Interviewer: What surface of the target does the binder cover?

Designer: A mostly helical face of Bdf1p from Rhizophagus irregularis, where leucines, isoleucines and aromatic rings lie among lysines and glutamates. The 71-residue minibinder lays its first two helices across it. All structures and binding outcomes here come from computation, and none is a measurement.

Interviewer: The target sequence is: MDLFTINLKLENNQYKNLKEFEKDIRLMFRNCYTYNDVKSKEYCSGEKLESIFNEKWNEKIILQDRQTRELRRTRE

The starting binder, our first template, is: NKAIKAIERAVDYIIDEIEKKGGSSMSKYLKLLIRLLMILERILKEEAEGEKVDDEEIEKEIEKILKEALQ

Folding the sequences together gives this model.
Amino acid sequence: MDLFTINLKLENNQYKNLKEFEKDIRLMFRNCYTYNDVKSKEYCSGEKLESIFNEKWNEKIILQDRQTRELRRTRE
Amino acid sequence: NKAIKAIERAVDYIIDEIEKKGGSSMSKYLKLLIRLLMILERILKEEAEGEKVDDEEIEKEIEKILKEALQ
């Protein structure tokens, strides 16, 4: 799993929700760490990429999406 | 470093739009997010190799993506 493949899946409407998209993103990072040496440029770049993604996604999507969905259900 | 800060701000903006707009616009913003992550991946790999990054060209790529987000 890599960014190119995730992009193709997006173009083919293969994600029905953010959870499925996030699952592929997390798989991409795990594959990066599994198949690259910890001293490699690829591993190091993957760690930095994941750190930036987590900083924004975890705060805004994981926590706030749960709160937003609960609020919308309550109003209905 | 300047290019990285610019891409971080753009990623932050796109993720904020995904959170605010949700399902009907999700695919559009996820595609834009992936394009930003591809740029960031390239920058981080070039930096790890000791290559010099062209900040102006990268900022233009980011601006194009952000303009598409406004359409």

Each round mutates the template, the best design so far. What do Met26→Ser and Leu44→Phe do?

Designer: The pair scores level with the template. Binder Phe44 keeps leucine's contacts with target Ser45, Lys48 and Leu49 and reaches Ile52, but loses a backbone hydrogen bond. Little Ser26 gives up target Asn17 and only grazes Leu18. Gains and losses may cancel, and neither mutation is kept.

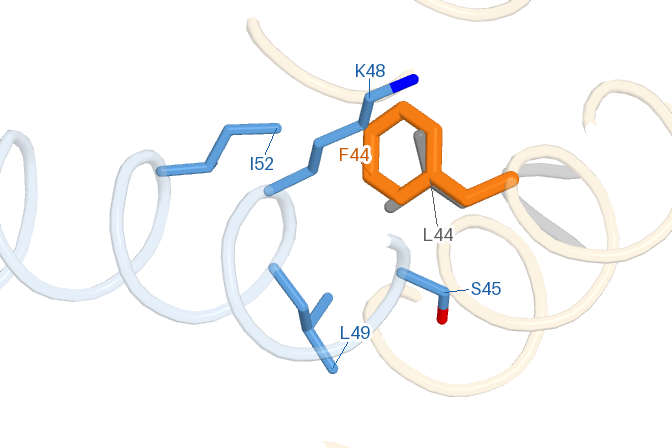
Leu44→Phe beside target Ser45, Lys48, Leu49 and Ile52, with the old side chain gray, the new one orange and target residues blue. Each close-up shows one of several predicted models, with close polar atoms joined by dashes; only those that persist from model to model count as bonds in the text.

Interviewer: And Ile15→Tyr with Leu37→Tyr?

Designer: The ranking holds steady, as does the template. Binder Tyr15 meets the same target residues as isoleucine: Lys56, Trp57, Lys60 and Ile61. Binder Tyr37 adds target Phe53 to its Leu3 contact, while binder Asp12 loses its salt bridge to target Lys60. The rings seem to fit without a net benefit.

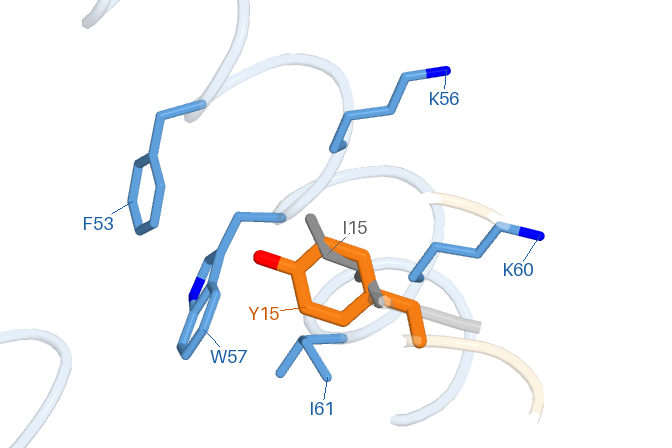
Ile15→Tyr with target Phe53, Lys56, Trp57, Lys60 and Ile61.

Interviewer: What about Ala3→Ile and Ile15→Leu?

Designer: This design ranks higher and becomes the template. Binder position 3 has no lasting target contact either way, and Leu15 keeps the same partners. Binder Glu8 gains a salt bridge to target Lys56, while Asp12 loses its bridge to Lys60. Leucine may sit more comfortably between the tryptophan and the lysines' hydrocarbon stems, and it favors helices more than isoleucine does, but Ile3 could contribute too.

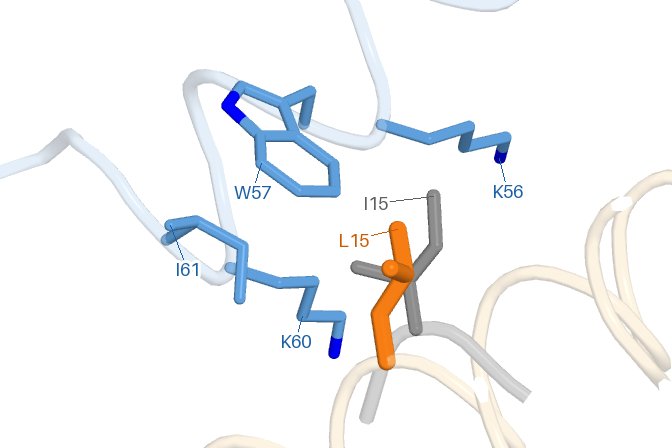
Ile15→Leu among target Lys56, Trp57, Lys60 and Ile61.

Interviewer: Suppose we take Ile4→Val and Leu15→Ile.

Designer: That scores below the template and is dropped. Binder Val4 loses a faint touch on target Ile52. Ile15 retains leucine's partners, but binder Glu8 and Asp12 lose their salt bridges to target Lys56, with Asp12 pairing with Lys60 instead. This supports a preference for leucine at 15, though Val4 clouds the comparison.

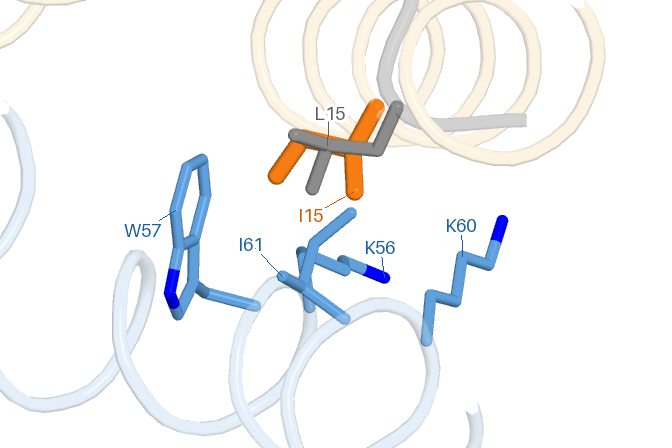
Leu15→Ile against target Lys56, Trp57, Lys60 and Ile61.

Interviewer: How do Glu41→His, Ala48→Met and Glu49→Lys fare?

Designer: They make no real difference to the score and are left behind. Binder His41 trades target Leu3 for a hydrogen bond to Ser45, Met48 reaches target Cys44, and Lys49 stays against target Lys41 despite the reversed charge. This end of the second helix appears tolerant.

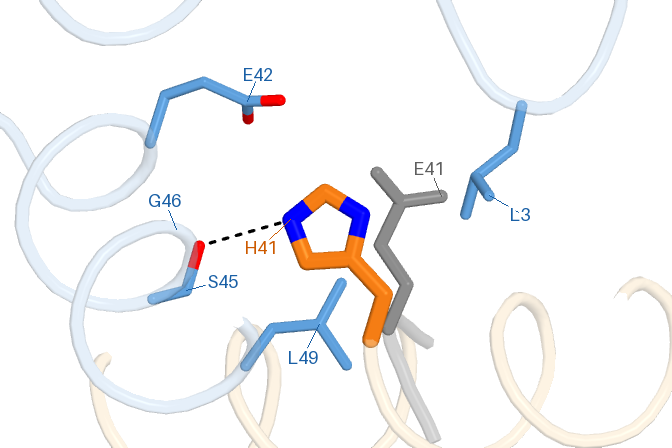
Glu41→His near target Leu3, Ser45 and Leu49.

Interviewer: Next come Leu30→Ala and Ala48→Asp.

Designer: Together they rank lower, so the template stands. Binder Leu30 lies against a hydrophobic cluster of target Leu10, Leu18 and Phe21, and alanine no longer reaches Leu18. Binder Asp48 leaves target Lys41 for a salt bridge with Lys48. An underfilled cluster is a plausible cause, although the aspartate may share responsibility.

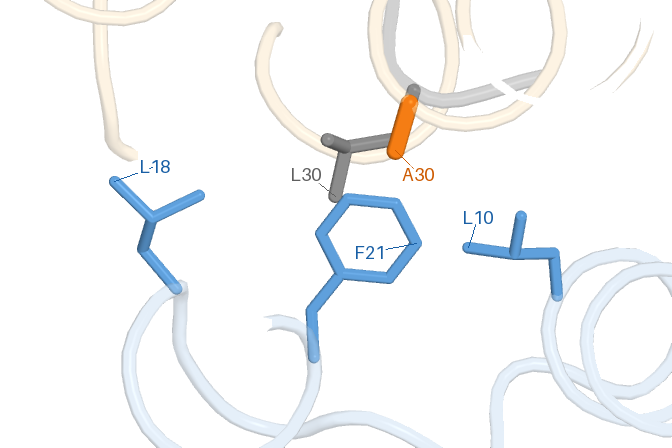
Leu30→Ala facing target Leu10, Leu18 and Phe21.

Interviewer: What happens with Leu15→Val and Glu41→Trp?

Designer: The result scores below the template, and both are discarded. Binder Trp41 spreads onto target Met28, Cys32 and Gly46 and hydrogen-bonds to Ser45. Val15 keeps leucine's partners, but the salt bridge from binder Glu8 to target Lys56 disappears. Valine, like isoleucine, branches close to the backbone, which may suit this spot less well. The tryptophan could also be costly, despite its wider reach.

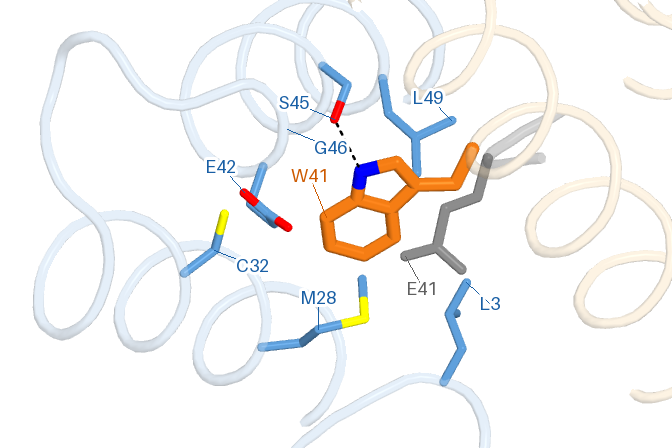
Glu41→Trp with target Leu3, Met28, Cys32, Ser45, Gly46 and Leu49.

Interviewer: And Leu15→Asp alongside Leu30→Trp?

Designer: That ranks far lower and is set aside. Binder Asp15 forms a salt bridge with target Lys60, but abandons the hydrophobic contacts and sits near the like charge of Glu59. Binder Trp30 leaves target Leu10 and extends toward Phe53, Trp57 and Lys60, and the whole binder shifts. Charge at one hydrophobic site and bulk at another probably unsettle the fit, in unknown shares.

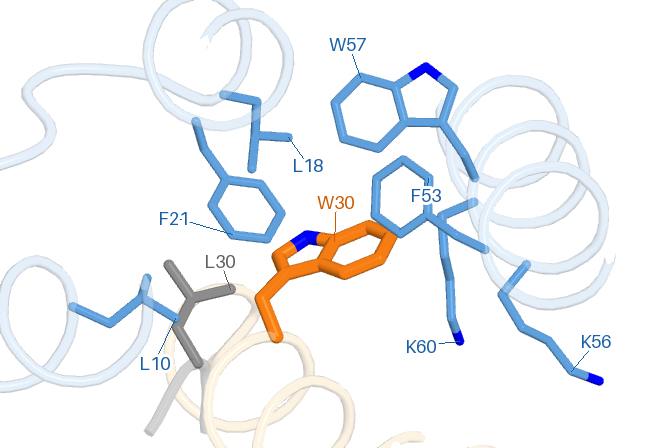
Leu30→Trp amid target Leu10, Leu18, Phe21, Phe53, Trp57 and Lys60.

Interviewer: Where do Asp12→Thr and Ala48→Ile land?

Designer: About even with the template, which stays. Binder Thr12 gives up the salt bridge to target Lys56 but also escapes repulsion from Glu59. Binder Ile48 adds target Cys44 and Ser45. Aspartate's attraction and repulsion may roughly balance here.

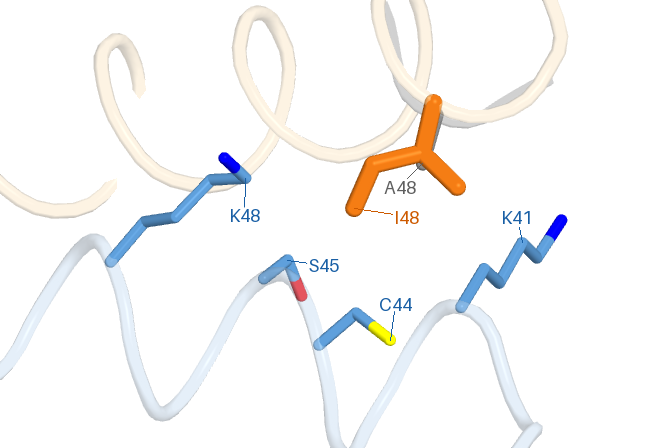
Ala48→Ile beside target Lys41, Cys44, Ser45 and Lys48.

Interviewer: What of Glu19→Gln and Met26→Gln?

Designer: The score hardly moves, so neither carries forward. Binder Gln19 settles against target Gln64, while Gln26 keeps target Leu18 and loses Asn17. Both lie at the rim of the interface, where water can presumably satisfy polar groups.

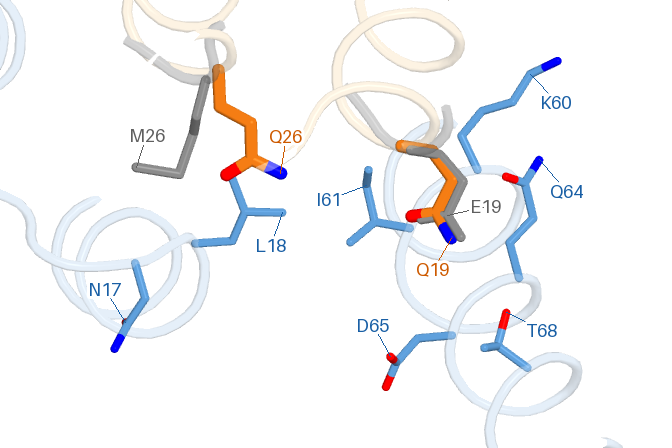
Glu19→Gln and Met26→Gln with target Asn17, Leu18, Lys60, Ile61 and Gln64.

Interviewer: Now take Leu44→Phe with Lys45→Met.

Designer: This pair scores above the template and replaces it. Binder Phe44 again reaches target Ile52. Where binder Lys45 only brushed target Ser45, methionine lies along Lys41, Glu42 and Ser45, and both new residues make backbone hydrogen bonds with that serine. Closer nonpolar coverage probably helps, even though binder Glu8 loses its salt bridge. Phe44 brought no net gain alongside Ser26, so the methionine or the combination may matter, but neither mutation is tested alone.

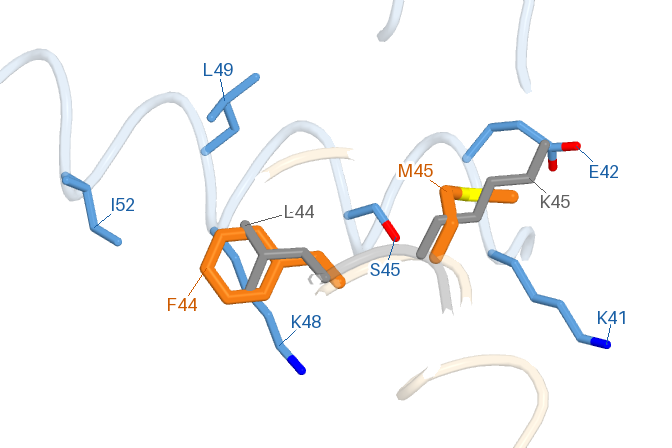
Leu44→Phe and Lys45→Met along target Lys41, Glu42, Ser45, Lys48, Leu49 and Ile52.

Interviewer: How about Lys31→Ser and Leu33→Phe?

Designer: They rank alongside the new template and are not adopted. Binder Ser31 exchanges a salt bridge with target Glu11 for a hydrogen bond to Asn7. Binder Phe33 adds target Phe53 and Trp57 to its Phe21 contact, while Ile34 slips off target Leu10. The extra aromatic contact may merely offset the losses.

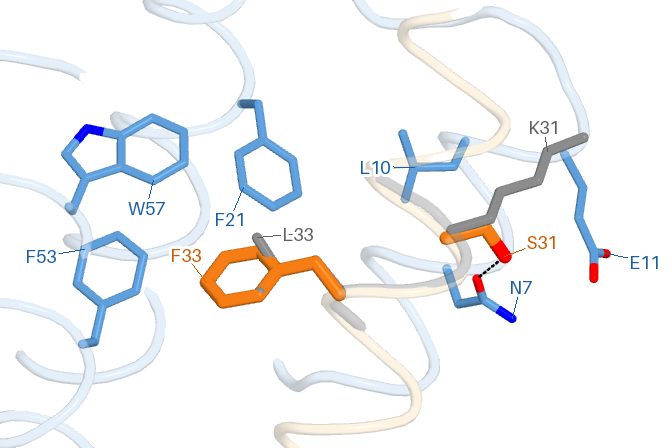
Lys31→Ser and Leu33→Phe near target Asn7, Glu11, Phe21, Phe53 and Trp57.

Interviewer: What comes of Glu19→Asn, Ile34→Val and Ile58→Val?

Designer: The trio ranks higher, and all three enter the template. Binder Asn19 keeps target Gln64 and adds a hydrogen bond to the backbone of Lys60, which its short amide may be well placed to make. Binder Val34 holds target Leu10 and Phe21 but lets go of Ile6 and Asn7. Position 58, in the binder's third helix, has no stable contact before or after. The hydrogen bond is the visible gain, but the contacts cannot apportion the credit.

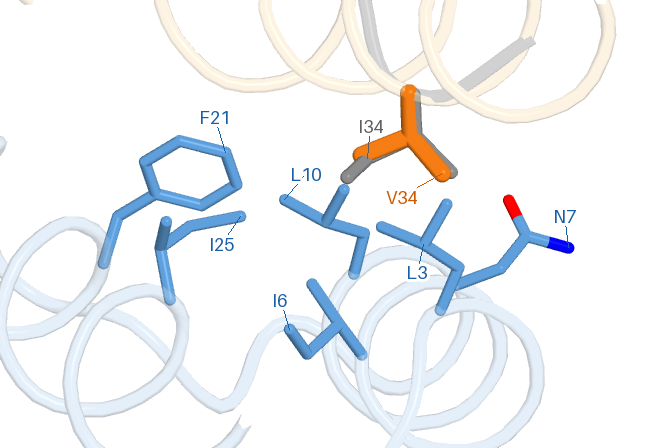
Ile34→Val with target Ile6, Asn7, Leu10 and Phe21.

Interviewer: And Ser27→Gln, Lys31→Ser and Glu49→Ser?

Designer: The ranking is essentially unchanged, so the template remains. Binder Gln27 reaches further than serine, hydrogen-bonding to the backbone of target Leu10 and touching Asn13. Binder Ser31 loses the bridge to target Glu11, and Ser49 hydrogen-bonds to target Lys41. It looks like an even trade of polar contacts.

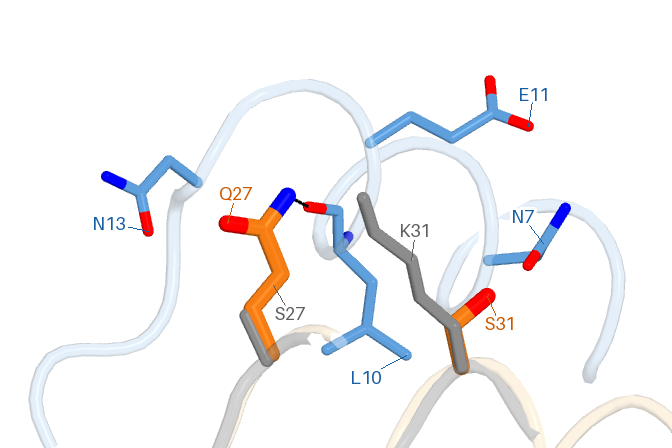
Ser27→Gln and Lys31→Ser beside target Asn7, Leu10, Glu11 and Asn13.

Interviewer: What if Ser27→Gln and Lys31→Ser come with Lys52→Pro?

Designer: That also scores level and is passed over. Binder Gln27 makes the same hydrogen bond, and Ser31 only skims target Asn7 and Leu10. Binder Pro52 sits in a loop and, like the lysine, makes no consistent target contact.

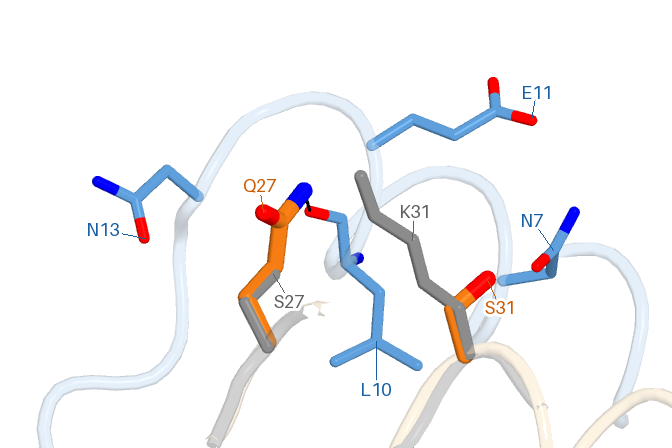
Ser27→Gln and Lys31→Ser facing target Asn7, Leu10, Glu11 and Asn13.

Interviewer: And Ser27→Gln with Lys31→Ser by themselves?

Designer: It is another tie, with the template retained. The hydrogen bond to target Leu10 again replaces the salt bridge to Glu11. Since the pair alone is neutral, binder Ser49 and Pro52 apparently added little either way.

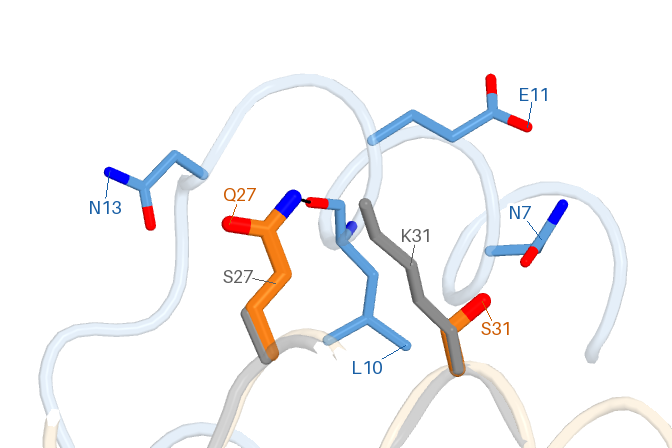
Ser27→Gln and Lys31→Ser with target Asn7, Leu10, Glu11 and Asn13.

Interviewer: What do Leu37→His, Met38→Val and Ala48→Val bring?

Designer: The design scores far below the template and is not kept. Binder His37 stays with target Leu3 and Leu49 but swaps Phe53 for Phe29. Both valines keep their predecessors' partners, while binder Phe44 and Met45 lose their backbone hydrogen bonds to target Ser45. Tyrosine was tolerated at 37, so histidine's polarity is a likelier problem than its ring. Two more valines could also weaken the helix.

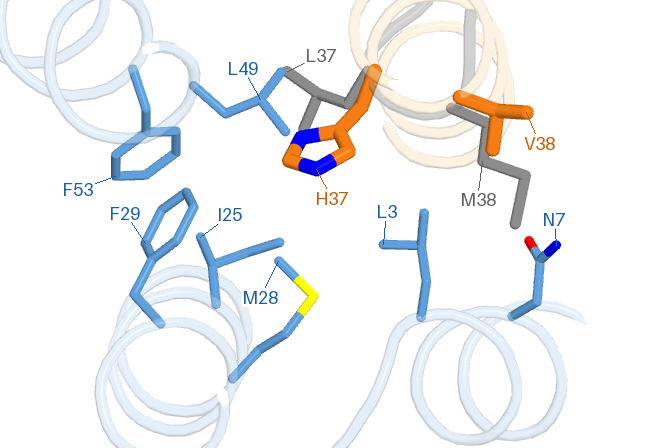
Leu37→His and Met38→Val among target Leu3, Asn7, Phe29, Leu49 and Phe53.

Interviewer: Which design is best overall?

Designer: The template carrying Ala3→Ile, Ile15→Leu, Glu19→Asn, Ile34→Val, Leu44→Phe, Lys45→Met and Ile58→Val. It ranks far higher than the start, with a confidently predicted interface.

Its sequence is: NKIIKAIERAVDYILDEINKKGGSSMSKYLKLLVRLLMILERIFMEEAEGEKVDDEEVEKEIEKILKEALQ

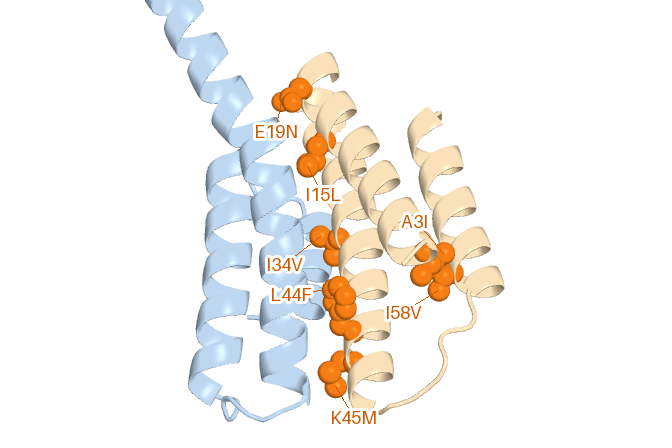
The final complex, with the target pale blue, the binder pale orange and side chains that differ from the start as orange spheres.

Interviewer: So what does this target want from a binder?

Designer: The predictions favor well-fitted hydrophobic side chains along both helices. That means leucine at binder position 15 against target Trp57 and its neighboring lysines, Leu30 and Val34 on the cluster around target Leu10 and Phe21, and a largely nonpolar residue at 37 by target Leu3, Leu49 and Phe53. They also favor binder Phe44 with Met45 around target Ser45, and a design with Asn19 bonded to the backbone of target Lys60.

Binder positions 12, 26, 27, 31 and 49 look more forgiving, and extra contacts alone are no guarantee of better predicted binding. The predictions argue against aspartate or valine at 15, a tiny or very bulky residue at 30, and histidine at 37, though each of those warnings comes from mutations made in combination.